# Study Guide: Building a Helical Binder for a Basic Face of UvrC

## The target and its site

The target is excinuclease ABC subunit C (UvrC) from Candidatus Giovannonibacteria, possibly a single domain of it. UvrC belongs to the bacterial repair system that cuts damaged DNA out of the genome. The binder is a 93-residue helical minibinder.

Target sequence: MYFVYVLQSQKDGIIHIGSTGNVEKRLLAHNAGKVSYTKHKKPWQLIYREEVRDKHRAFSLERFYKTPQGQSILKKKIESKSQA

Starting binder sequence: MAKRIFQEAIDLLTSLAEQAEAAETFAEFYRVMGQMDDVHIAADAYYERLVAADPERAEEYEKLFDKLDDVHYELKNTMWARAAKKFKGKLLQ

Here is the predicted structure of the unmutated complex.
């Protein structure tokens, strides 16, 4: 079981897209400053997650969400989830 | 030897990052990034097989894989950030 997730920096609002087998553990690592790429923009808020069957599919979906077409689709998915 | 195989995978990630940096088109960049992810997938599968076959050394194998995992994550995020600037308006920042 894998996930694609989206974080938003509470410092400046910038978005980070990643994938992981454990979203809670990965979010804690980002917010503890243990991830070099994201440590300067902590704290991070999880604003979206999507379950994917396996790692290969999660990496593929993550890459797609980083394209212009994928970003458009992802934005819609985030807006739909925000009512929860 | 497991250490050598993980180091070879790290070296391959580094080489693929150089190819991604040199990419002339977004399509080429995108394909190379997929190859970097495939290296990580293969290394993770190898790590799983090592632990299954030799659980007494599981902690050693985990440290080797964690090093590769860190390299993959840093290179991947760095290359995507640079591609956003290079190919303007096609990527998240």
């Amino acid at each position: 079981m894998y996930f694609v997730y989206v974080l938003q920096s509470q410092k400046d609002g910038i978005i980070h897209i990643g994938s992981t087998g454990n979203v809670e553990k990965r979010l804690l690592a980002h917010n503890a400053g243990k991830v070099s790429y994201t440590k300067h923009k902590k704290p991070w808020q999880l604003i979206y997650r999507e379950e994917v069957r396996d790692k290969h599919r999660a990496f593929s979906l993550e890459r797609f969400y980083k394209t212009p077409q994928g970003q458009s689709i992802l934005k819609k998915k985030i807006e739909s989830k925000s009512q929860a | 030897m497991a250490k050598r195989i993980f180091q070879e995978a790290i070296d391959l990630l580094t080489s693929l990052a150089e190819q991604a940096e040199a990419a002339e088109t977004f399509a080429e960049f995108y394909r190379v990034m997929g190859q970097m992810d495939d290296v990580h997938i293969a290394a993770d599968a190898y790590y799983e097989r090592l632990v299954a076959a030799d659980p007494e050394r599981a902690e050693e194998y985990e440290k080797l894989f964690d090093k590769l995992d860190d390299v993959h994550y840093e290179l991947k995020n760095t290359m995507w950030a640079r591609a956003a600037k290079k190919f303007k308006g096609k990527l998240l920042q």

The structures are computer models, and every effect on binding is a prediction from scoring those modelled interfaces; nothing here is measured.

The site is rich in positive charge. Target helices supply Lys25, Arg26, Lys55, Arg63 and Lys66, along with Phe59 and Tyr37, while nearby strands add Tyr2, Tyr5, His16 and Thr20. The binder meets this surface with helices 2 and 3. In the starting model, binder Asp37 pairs with target Arg63, binder Asp44 with target Lys55, and binder Tyr73 reaches target Tyr5, His16 and His30.

Each design below is compared with the reference, meaning the best design so far. The starting binder is the first reference.

## Helix 3 beside Tyr37 and His16

Problem: Does D69E + N77G strengthen the binding of the binder to the target?

Solution: Yes, binding is predicted to be stronger, and this design becomes the reference. Asp69 barely meets target Arg26, whereas Glu69 forms a salt bridge with target Lys55. Asn77 packs against target Tyr37, and Gly77 largely gives that up. Nearby, binder Tyr73 trades its hydrogen bonds to Tyr5 and His16 for one to Tyr2. The new charge pairing may outweigh the lost packing, but the two replacements are not separated.

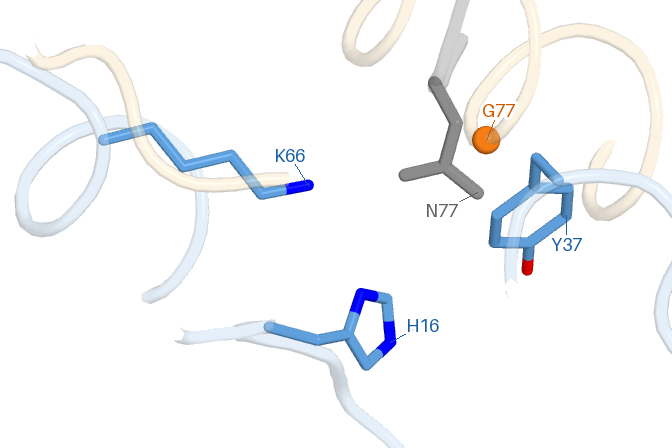
Close-up of N77G, with the old side chain in gray, the new one in orange and target residues His16, Tyr37 and Lys66 in blue. Only one of the repeated predictions is pictured each time, with dashes for its possible hydrogen bonds; the text goes by what most predictions agree on, which may be fewer bonds.

Problem: Is it true that Y73E + E74D + T78K would leave binding to the target unaffected?

Solution: No, binding is predicted to rise, so this design becomes the reference. Tyr73 hydrogen-bonds to target Tyr2 and packs on Phe59; Glu73 instead hydrogen-bonds to Tyr5, His16 and His30 and forms a salt bridge with Arg26. Asp74 packs on target Ser36 and bonds to the backbone of Tyr37, while Lys78 packs on Tyr37. The whole pose shifts, and some contacts with Lys55 disappear. An acid among polar and basic groups is a plausible part of the gain, though the three replacements share the credit.

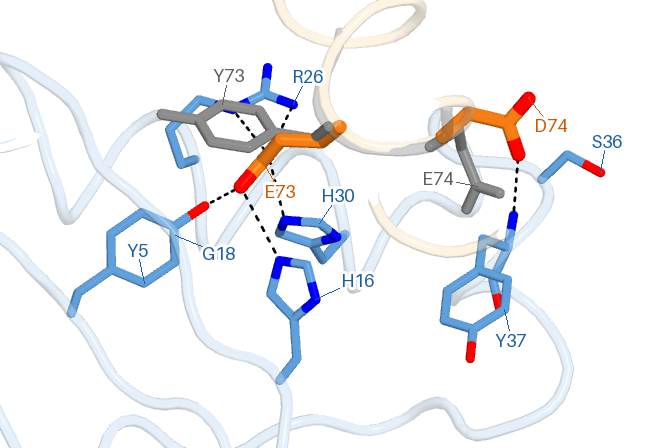
Close-up of Y73E and E74D, with the old binder laid onto the new pose and target residues Tyr5, His16, Gly18, Arg26, His30, Ser36 and Tyr37 drawn.

## Around Phe59 and Arg26

Problem: I'd be very thankful if you could tell me whether the H40Y + I41Q + D70L variant loses or gains affinity relative to the reference.

Solution: It loses affinity by a large margin, according to the prediction, and the reference stays. Tyr40 still packs on target Phe59 and adds a hydrogen bond to Tyr2. Gln41 touches the same residues as Ile41: Lys55, His56 and Phe59. At position 70, the salt bridge with target Arg26 and the packing on Val35 both go, leaving contact with Lys34. Leucine has no charge to offer Arg26, which probably contributes, even though binder Glu69 picks up a salt bridge there.

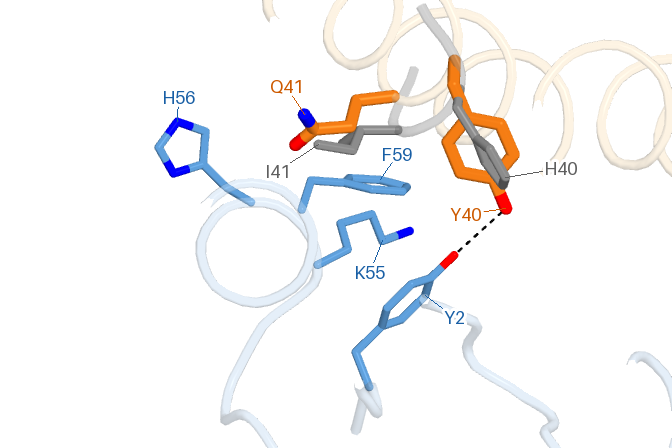
Close-up of H40Y and I41Q, with target residues Tyr2, Lys55, His56 and Phe59 drawn.

Problem: I'd be much obliged if you could tell me whether D44E + E69D + E73D improves the affinity of this binder for the target.

Solution: No, predicted affinity drops sharply, and the reference is kept. All three replacements preserve negative charge. Glu44 keeps its salt bridge with target Lys55 but loses the hydrogen bond to Tyr2. Asp69 pairs with Arg26 yet no longer bonds to Thr20. Asp73 also holds Arg26 but gives up Tyr5, His16 and His30. Side-chain length may therefore matter here as well as charge.

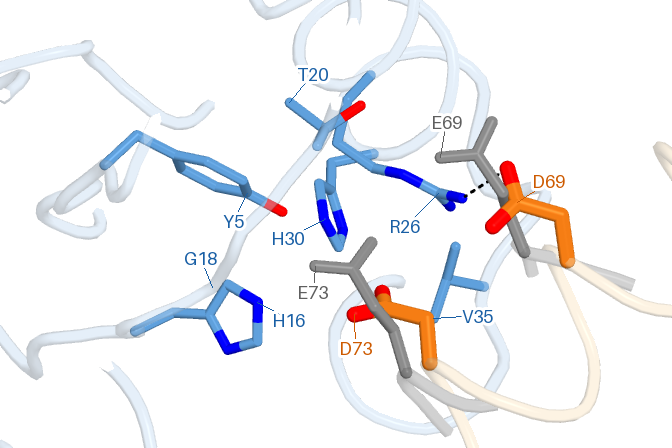
Close-up of E69D and E73D, with target residues Tyr5, His16, Gly18, Thr20, Arg26, His30 and Val35 drawn.

Problem: Does E69M + D70S strengthen the binding of the binder to the target?

Solution: No, binding is predicted to get weaker, and the reference stands. Glu69 hydrogen-bonds to target Thr20 and packs on Arg26; Met69 hardly reaches Arg26. Asp70 has a salt bridge with Arg26 and packs on Lys34 and Val35, while Ser70 retains only a hydrogen bond to Arg26. Removing two negative charges beside an arginine is a likely cost, shared between the two positions.

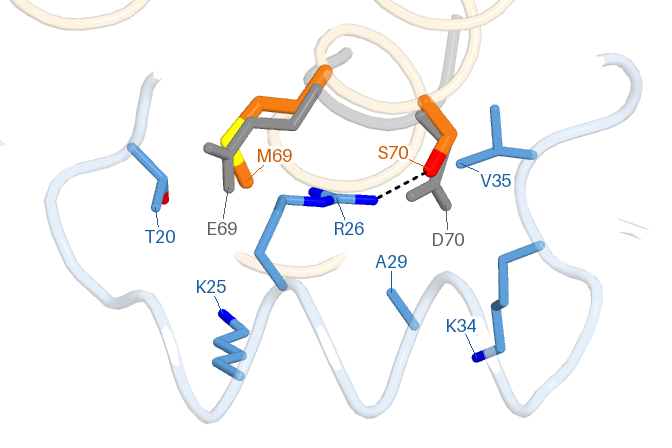
Close-up of E69M and D70S, with target residues Thr20, Lys25, Arg26, Ala29, Lys34 and Val35 drawn.

Problem: Is it true that D66N + E69D + E73K would leave binding to the target unaffected?

Solution: No, binding is predicted to drop by a wide margin, and the reference is unchanged. Asp66 forms a salt bridge with target Lys25, but Asn66 finds no steady partner, and neither does Asp69. Lys73 packs on target Arg26 without any of Glu73's hydrogen bonds. The pose shifts too, costing binder Asp44 its contacts with Tyr2 and Lys55. Setting lysine against arginine probably hurts, since like charges repel.

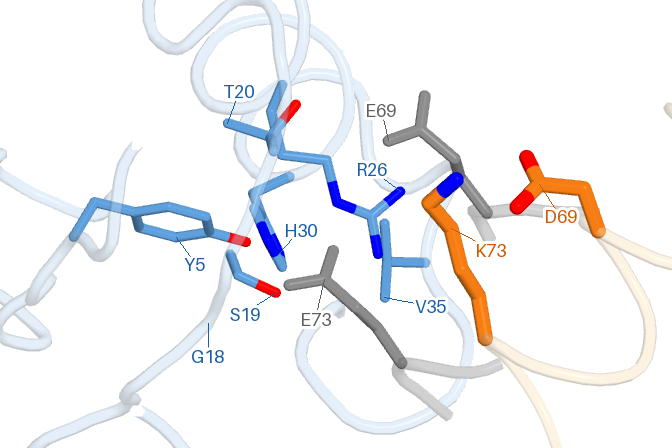
Close-up of E69D and E73K, with target residues Tyr5, Gly18, Ser19, Thr20, Arg26, His30 and Val35 drawn.

## From Arg63 across to Tyr37

Problem: I'd be very thankful if you could tell me whether the Y30R + M33K + E73Q variant loses or gains affinity relative to the reference.

Solution: It is predicted to lose a great deal of affinity, so the reference remains. In the reference, Tyr30 packs on target Arg63 and bonds to the backbone of Phe64, Met33 lies near Arg63, and Glu73 serves Arg26 and its polar neighbours. The model of the variant is too uncertain to show what replaces these contacts. Two added positive charges near Arg63 may be unfavorable, but that rests on general chemistry alone.

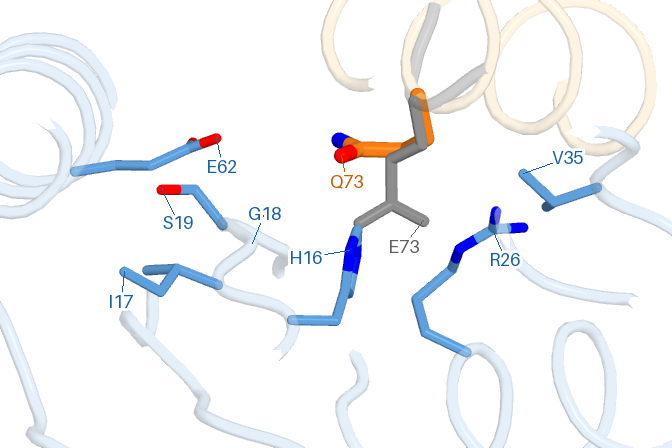
Close-up of E73Q, with the variant laid onto the earlier design's pose and target residues His16, Ile17, Gly18, Ser19, Arg26, Val35 and Glu62 drawn.

Problem: I'd be much obliged if you could tell me whether E69D + E73D + K78T improves the affinity of this binder for the target.

Solution: No, affinity is predicted to drop, and the reference holds. Asp69 has no steady contact. Asp73 keeps the salt bridge with target Arg26 and gains Tyr37, but loses Tyr5, His16 and His30. Thr78 scarcely touches Tyr37, on which Lys78 packs. The shorter side chains may reach less of the site, although a shift in pose blurs the comparison.

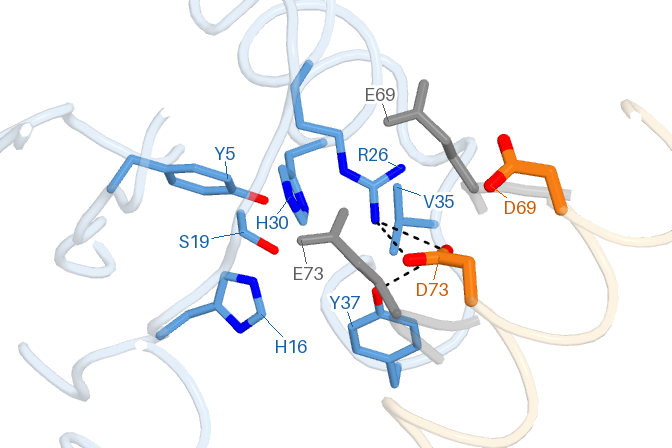
Close-up of E69D and E73D, with target residues Tyr5, His16, Ser19, Arg26, His30, Val35 and Tyr37 drawn.

Problem: Does E69D + G77N strengthen the binding of the binder to the target?

Solution: No, binding is predicted to become much weaker, and the reference stays. Asn77 does pack on target Tyr37, where Gly77 makes little contact, and binder His40 gains Lys55. Against that, Asp69 loses Thr20, binder Glu48 loses its salt bridge with Lys55, and binder Asp70 loses its own with Arg26. Fewer charge pairs could explain the fall; extra packing on Tyr37 evidently does not compensate in the model.

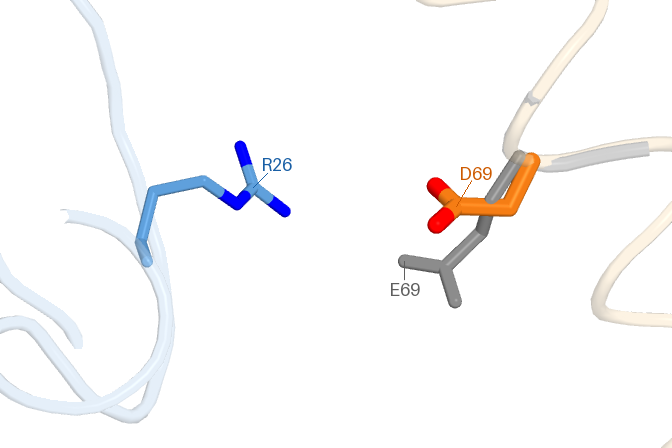
Close-up of E69D, with the old binder laid onto the new pose and target residue Arg26 drawn.

## The Lys25 edge and the Thr67 end

Problem: Is it true that F26M + E48F + D66S would leave binding to the target unaffected?

Solution: No, binding is predicted to drop, and the reference is retained. Met26 loses Phe26's packing on target Thr67, and Phe48 loses Glu48's salt bridge with Lys55. Ser66 keeps a hydrogen bond to Lys25 in place of a salt bridge. Two acids facing lysines are gone, a plausible reason for the decline, though Met26 may share in it.

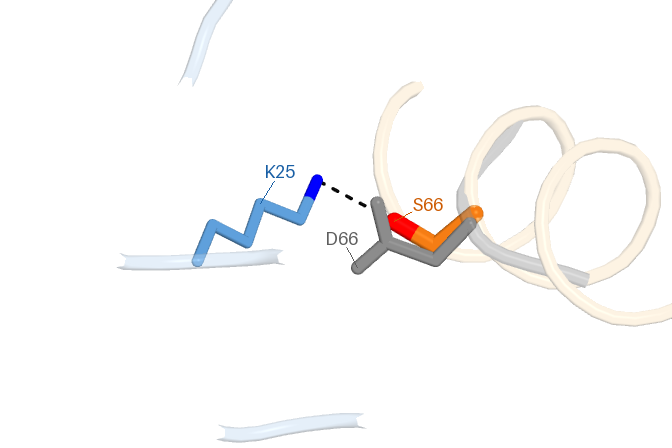
Close-up of D66S, with target residue Lys25 drawn.

Problem: I'd be very thankful if you could tell me whether the F26Q + Y30Q + E73T variant loses or gains affinity relative to the reference.

Solution: It loses affinity, the prediction says, and the reference does not change. Gln26 has no steady contact, and Gln30 only grazes target Arg63 and Thr67, without Tyr30's bond to the Phe64 backbone. Thr73 packs on Val35 but abandons Arg26, Tyr5, His16 and His30. Binder Glu69 takes up a salt bridge with Arg26, so that charge is still met. Glutamine lacks the aromatic ring of the residues it replaces, which may weaken this end.

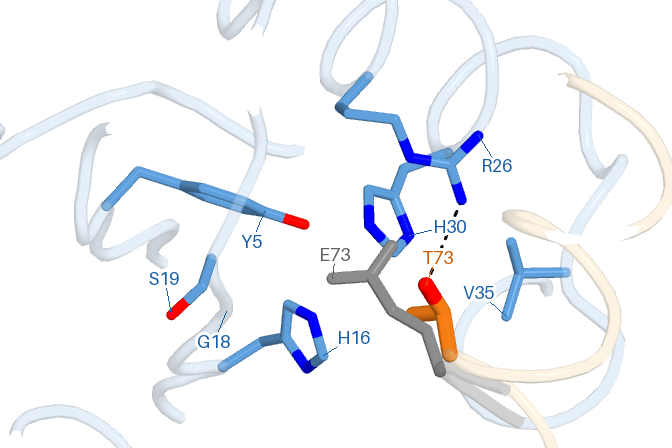
Close-up of E73T, with target residues Tyr5, His16, Gly18, Ser19, Arg26, His30 and Val35 drawn.

Problem: I'd be much obliged if you could tell me whether D66P + E69Q + K78S improves the affinity of this binder for the target.

Solution: No, predicted affinity drops, and the reference remains in place. Pro66 loses the salt bridge with target Lys25. Gln69 still packs on Arg26 but not with the hydrogen bond to Thr20. Ser78 goes on packing against Tyr37, so that contact is not the obvious problem. The loss of two negative charges offers a likelier account.

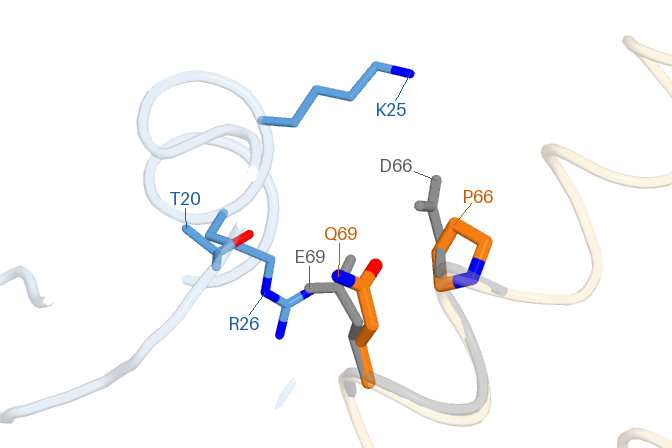
Close-up of D66P and E69Q, with target residues Thr20, Lys25 and Arg26 drawn.

Problem: Does I41E + E69D strengthen the binding of the binder to the target?

Solution: No, binding is predicted to be far weaker, and the reference is kept. Locally this looks surprising: Glu41 keeps Ile41's packing on target Lys55, His56 and Phe59 and adds a hydrogen bond to His56, while Asp69 pairs with Arg26. Elsewhere, binder Tyr30, Asp44 and Glu48 lose bonds to Phe64, Tyr2 and Lys55. A charged group may suit Phe59 less well than isoleucine, but the contacts do not settle the matter.

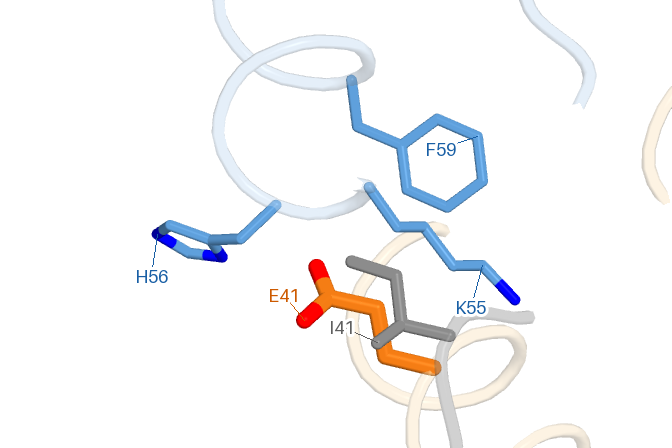
Close-up of I41E, with target residues Lys55, His56 and Phe59 drawn.

## The C-terminal loop and Lys66

Problem: Is it true that A45N + L91V + L92A would leave binding to the target unaffected?

Solution: No, binding is predicted to rise, and this design becomes the reference. Asn45 hydrogen-bonds to target Lys55, which Ala45 barely meets. Ala92 packs on Gln71 and forms a backbone-to-backbone hydrogen bond with Lys66, where Leu92 has no steady contact. Val91 only brushes Lys66 and Pro68. Binder Asp44 loses its salt bridge with Lys55, so the added polar contacts may more than repay that loss. Which replacement matters most is unresolved.

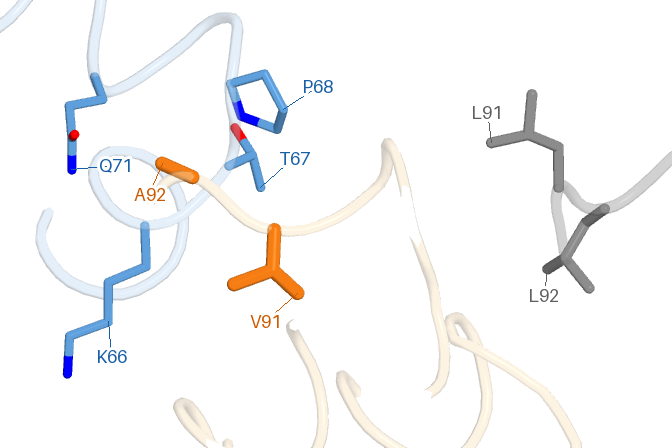
Close-up of L91V and L92A, with the old binder laid onto the new pose and target residues Lys66, Thr67, Pro68 and Gln71 drawn.

Problem: I'd be very thankful if you could tell me whether the E69M + K76M + A81P variant loses or gains affinity relative to the reference.

Solution: It is predicted to lose affinity, and the reference stays. Met69 packs on target Arg26 but drops Thr20. Lys76 has a salt bridge with the target's Glu62 despite sitting near its Lys66; Met76 barely touches either. Pro81 loses most of Ala81's packing on Tyr37. Uncharged methionine cannot replace the ionic contacts, a probable part of the loss.

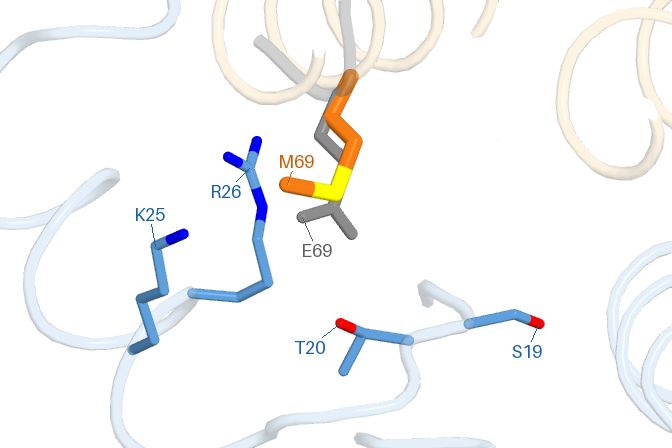
Close-up of E69M, with target residues Ser19, Thr20, Lys25 and Arg26 drawn.

## Acid length and charge across both helices

Problem: I'd be much obliged if you could tell me whether E69D + D74E improves the affinity of this binder for the target.

Solution: No, affinity is predicted to fall steeply, and the reference is unchanged. Asp69 exchanges the Thr20 bond for a salt bridge with target Arg26. Glu74 bonds to Ser36 but no longer to the Tyr37 backbone. Binder Asp70 also loses Arg26 and Val35. Charge is conserved at both edited positions, so acid length is the more likely issue.

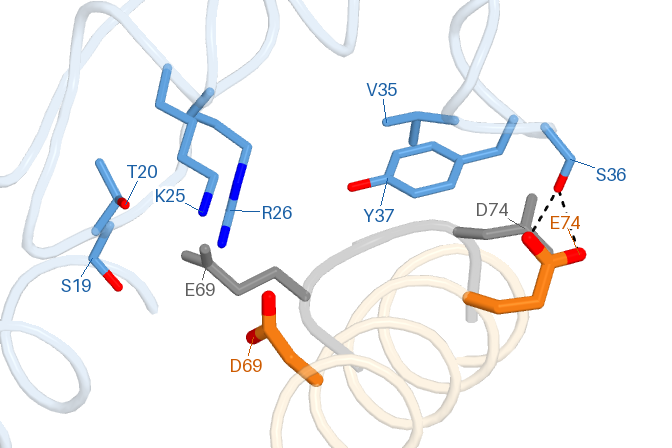
Close-up of E69D and D74E, with target residues Ser19, Thr20, Lys25, Arg26, Val35, Ser36 and Tyr37 drawn.

Problem: Does H40Y + E69D + K78T strengthen the binding of the binder to the target?

Solution: No, the prediction is weaker binding, and the reference stands. Tyr40 packs on target Phe59 just as His40 does. Asp69 gains a salt bridge with Arg26 but loses Thr20, and Thr78 loses most of Lys78's packing on Tyr37. Binder Asp44 switches from Tyr2 to Lys55, and Asp70 loses Arg26. The shorter residues at 69 and 78 may cost more than the new pairings return.

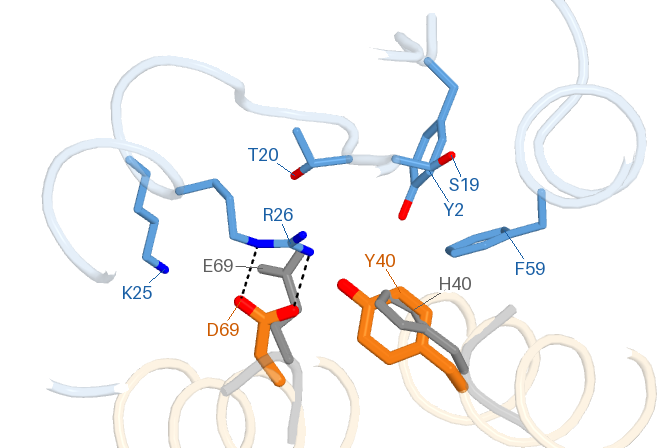
Close-up of H40Y and E69D, with target residues Tyr2, Ser19, Thr20, Lys25, Arg26 and Phe59 drawn.

Problem: Is it true that D37E + E62R + D70E would leave binding to the target unaffected?

Solution: No, binding is predicted to drop, and the reference is retained. Glu37 preserves the salt bridge with target Arg63 and the packing on Phe59. Arg62 replaces the binder's Glu62, turning a salt bridge with Lys25 into a clash of like charges. Glu70 packs on Lys34 and Val35 but loses Arg26, which binder Glu69 then pairs with. The charge reversal at 62 is a natural suspect, though not an isolated one.

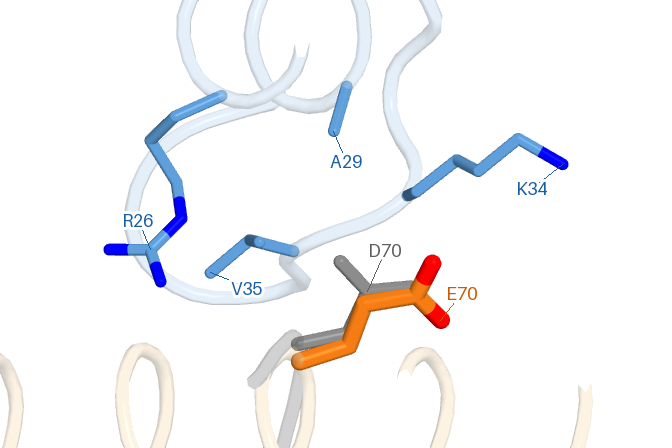
Close-up of D70E, with target residues Arg26, Ala29, Lys34 and Val35 drawn.

## The assembled interface

The best design overall combines D69E, N77G, Y73E, E74D, T78K, A45N, L91V and L92A, and is predicted to bind far better than the starting binder.

Final binder sequence: MAKRIFQEAIDLLTSLAEQAEAAETFAEFYRVMGQMDDVHIAADNYYERLVAADPERAEEYEKLFDKLEDVHEDLKGKMWARAAKKFKGKVAQ

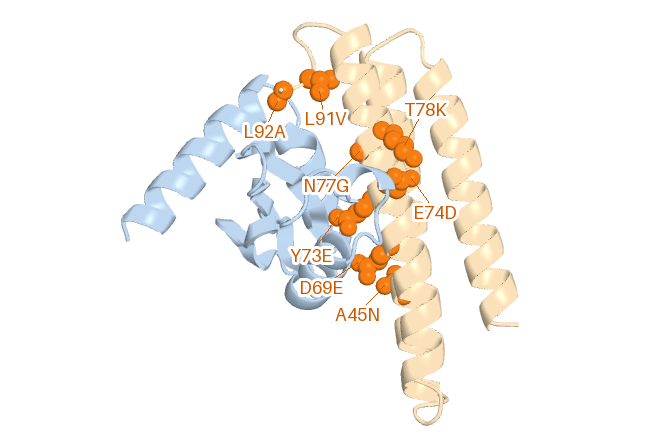
The whole final complex, with the target in pale blue, the binder in pale orange and the side chains that differ from the start shown as orange spheres.

## What this site wants from a binder

The predictions favor acids of fitted length along helix 3. Glu69 reaches target Thr20 and Arg26, Glu73 joins Arg26 to Tyr5, His16 and His30, and Asp70 pairs with Arg26. Every other residue tried against these three belongs to a weaker design, even where an acid is kept, though always alongside other replacements. Glu62 and Asp66 suit Lys25, and Asp74 suits Ser36 and the Tyr37 backbone.

On helix 2, Asp37 answers Arg63, Glu48 and Asn45 answer Lys55, and Tyr30 offers an aromatic ring beside Arg63. His40 and Ile41 pack around Phe59; their substitutes keep that packing yet sit in weaker designs, so the reason stays open. Near Tyr37, Gly77 and Lys78 are favored as part of combinations, as is the small Ala92 beside Lys66 and Gln71.

What to avoid, on these predictions, is positive charge facing Lys25 or Arg26, neutral residues where acids meet basic ones, and the assumption that aspartate and glutamate are interchangeable.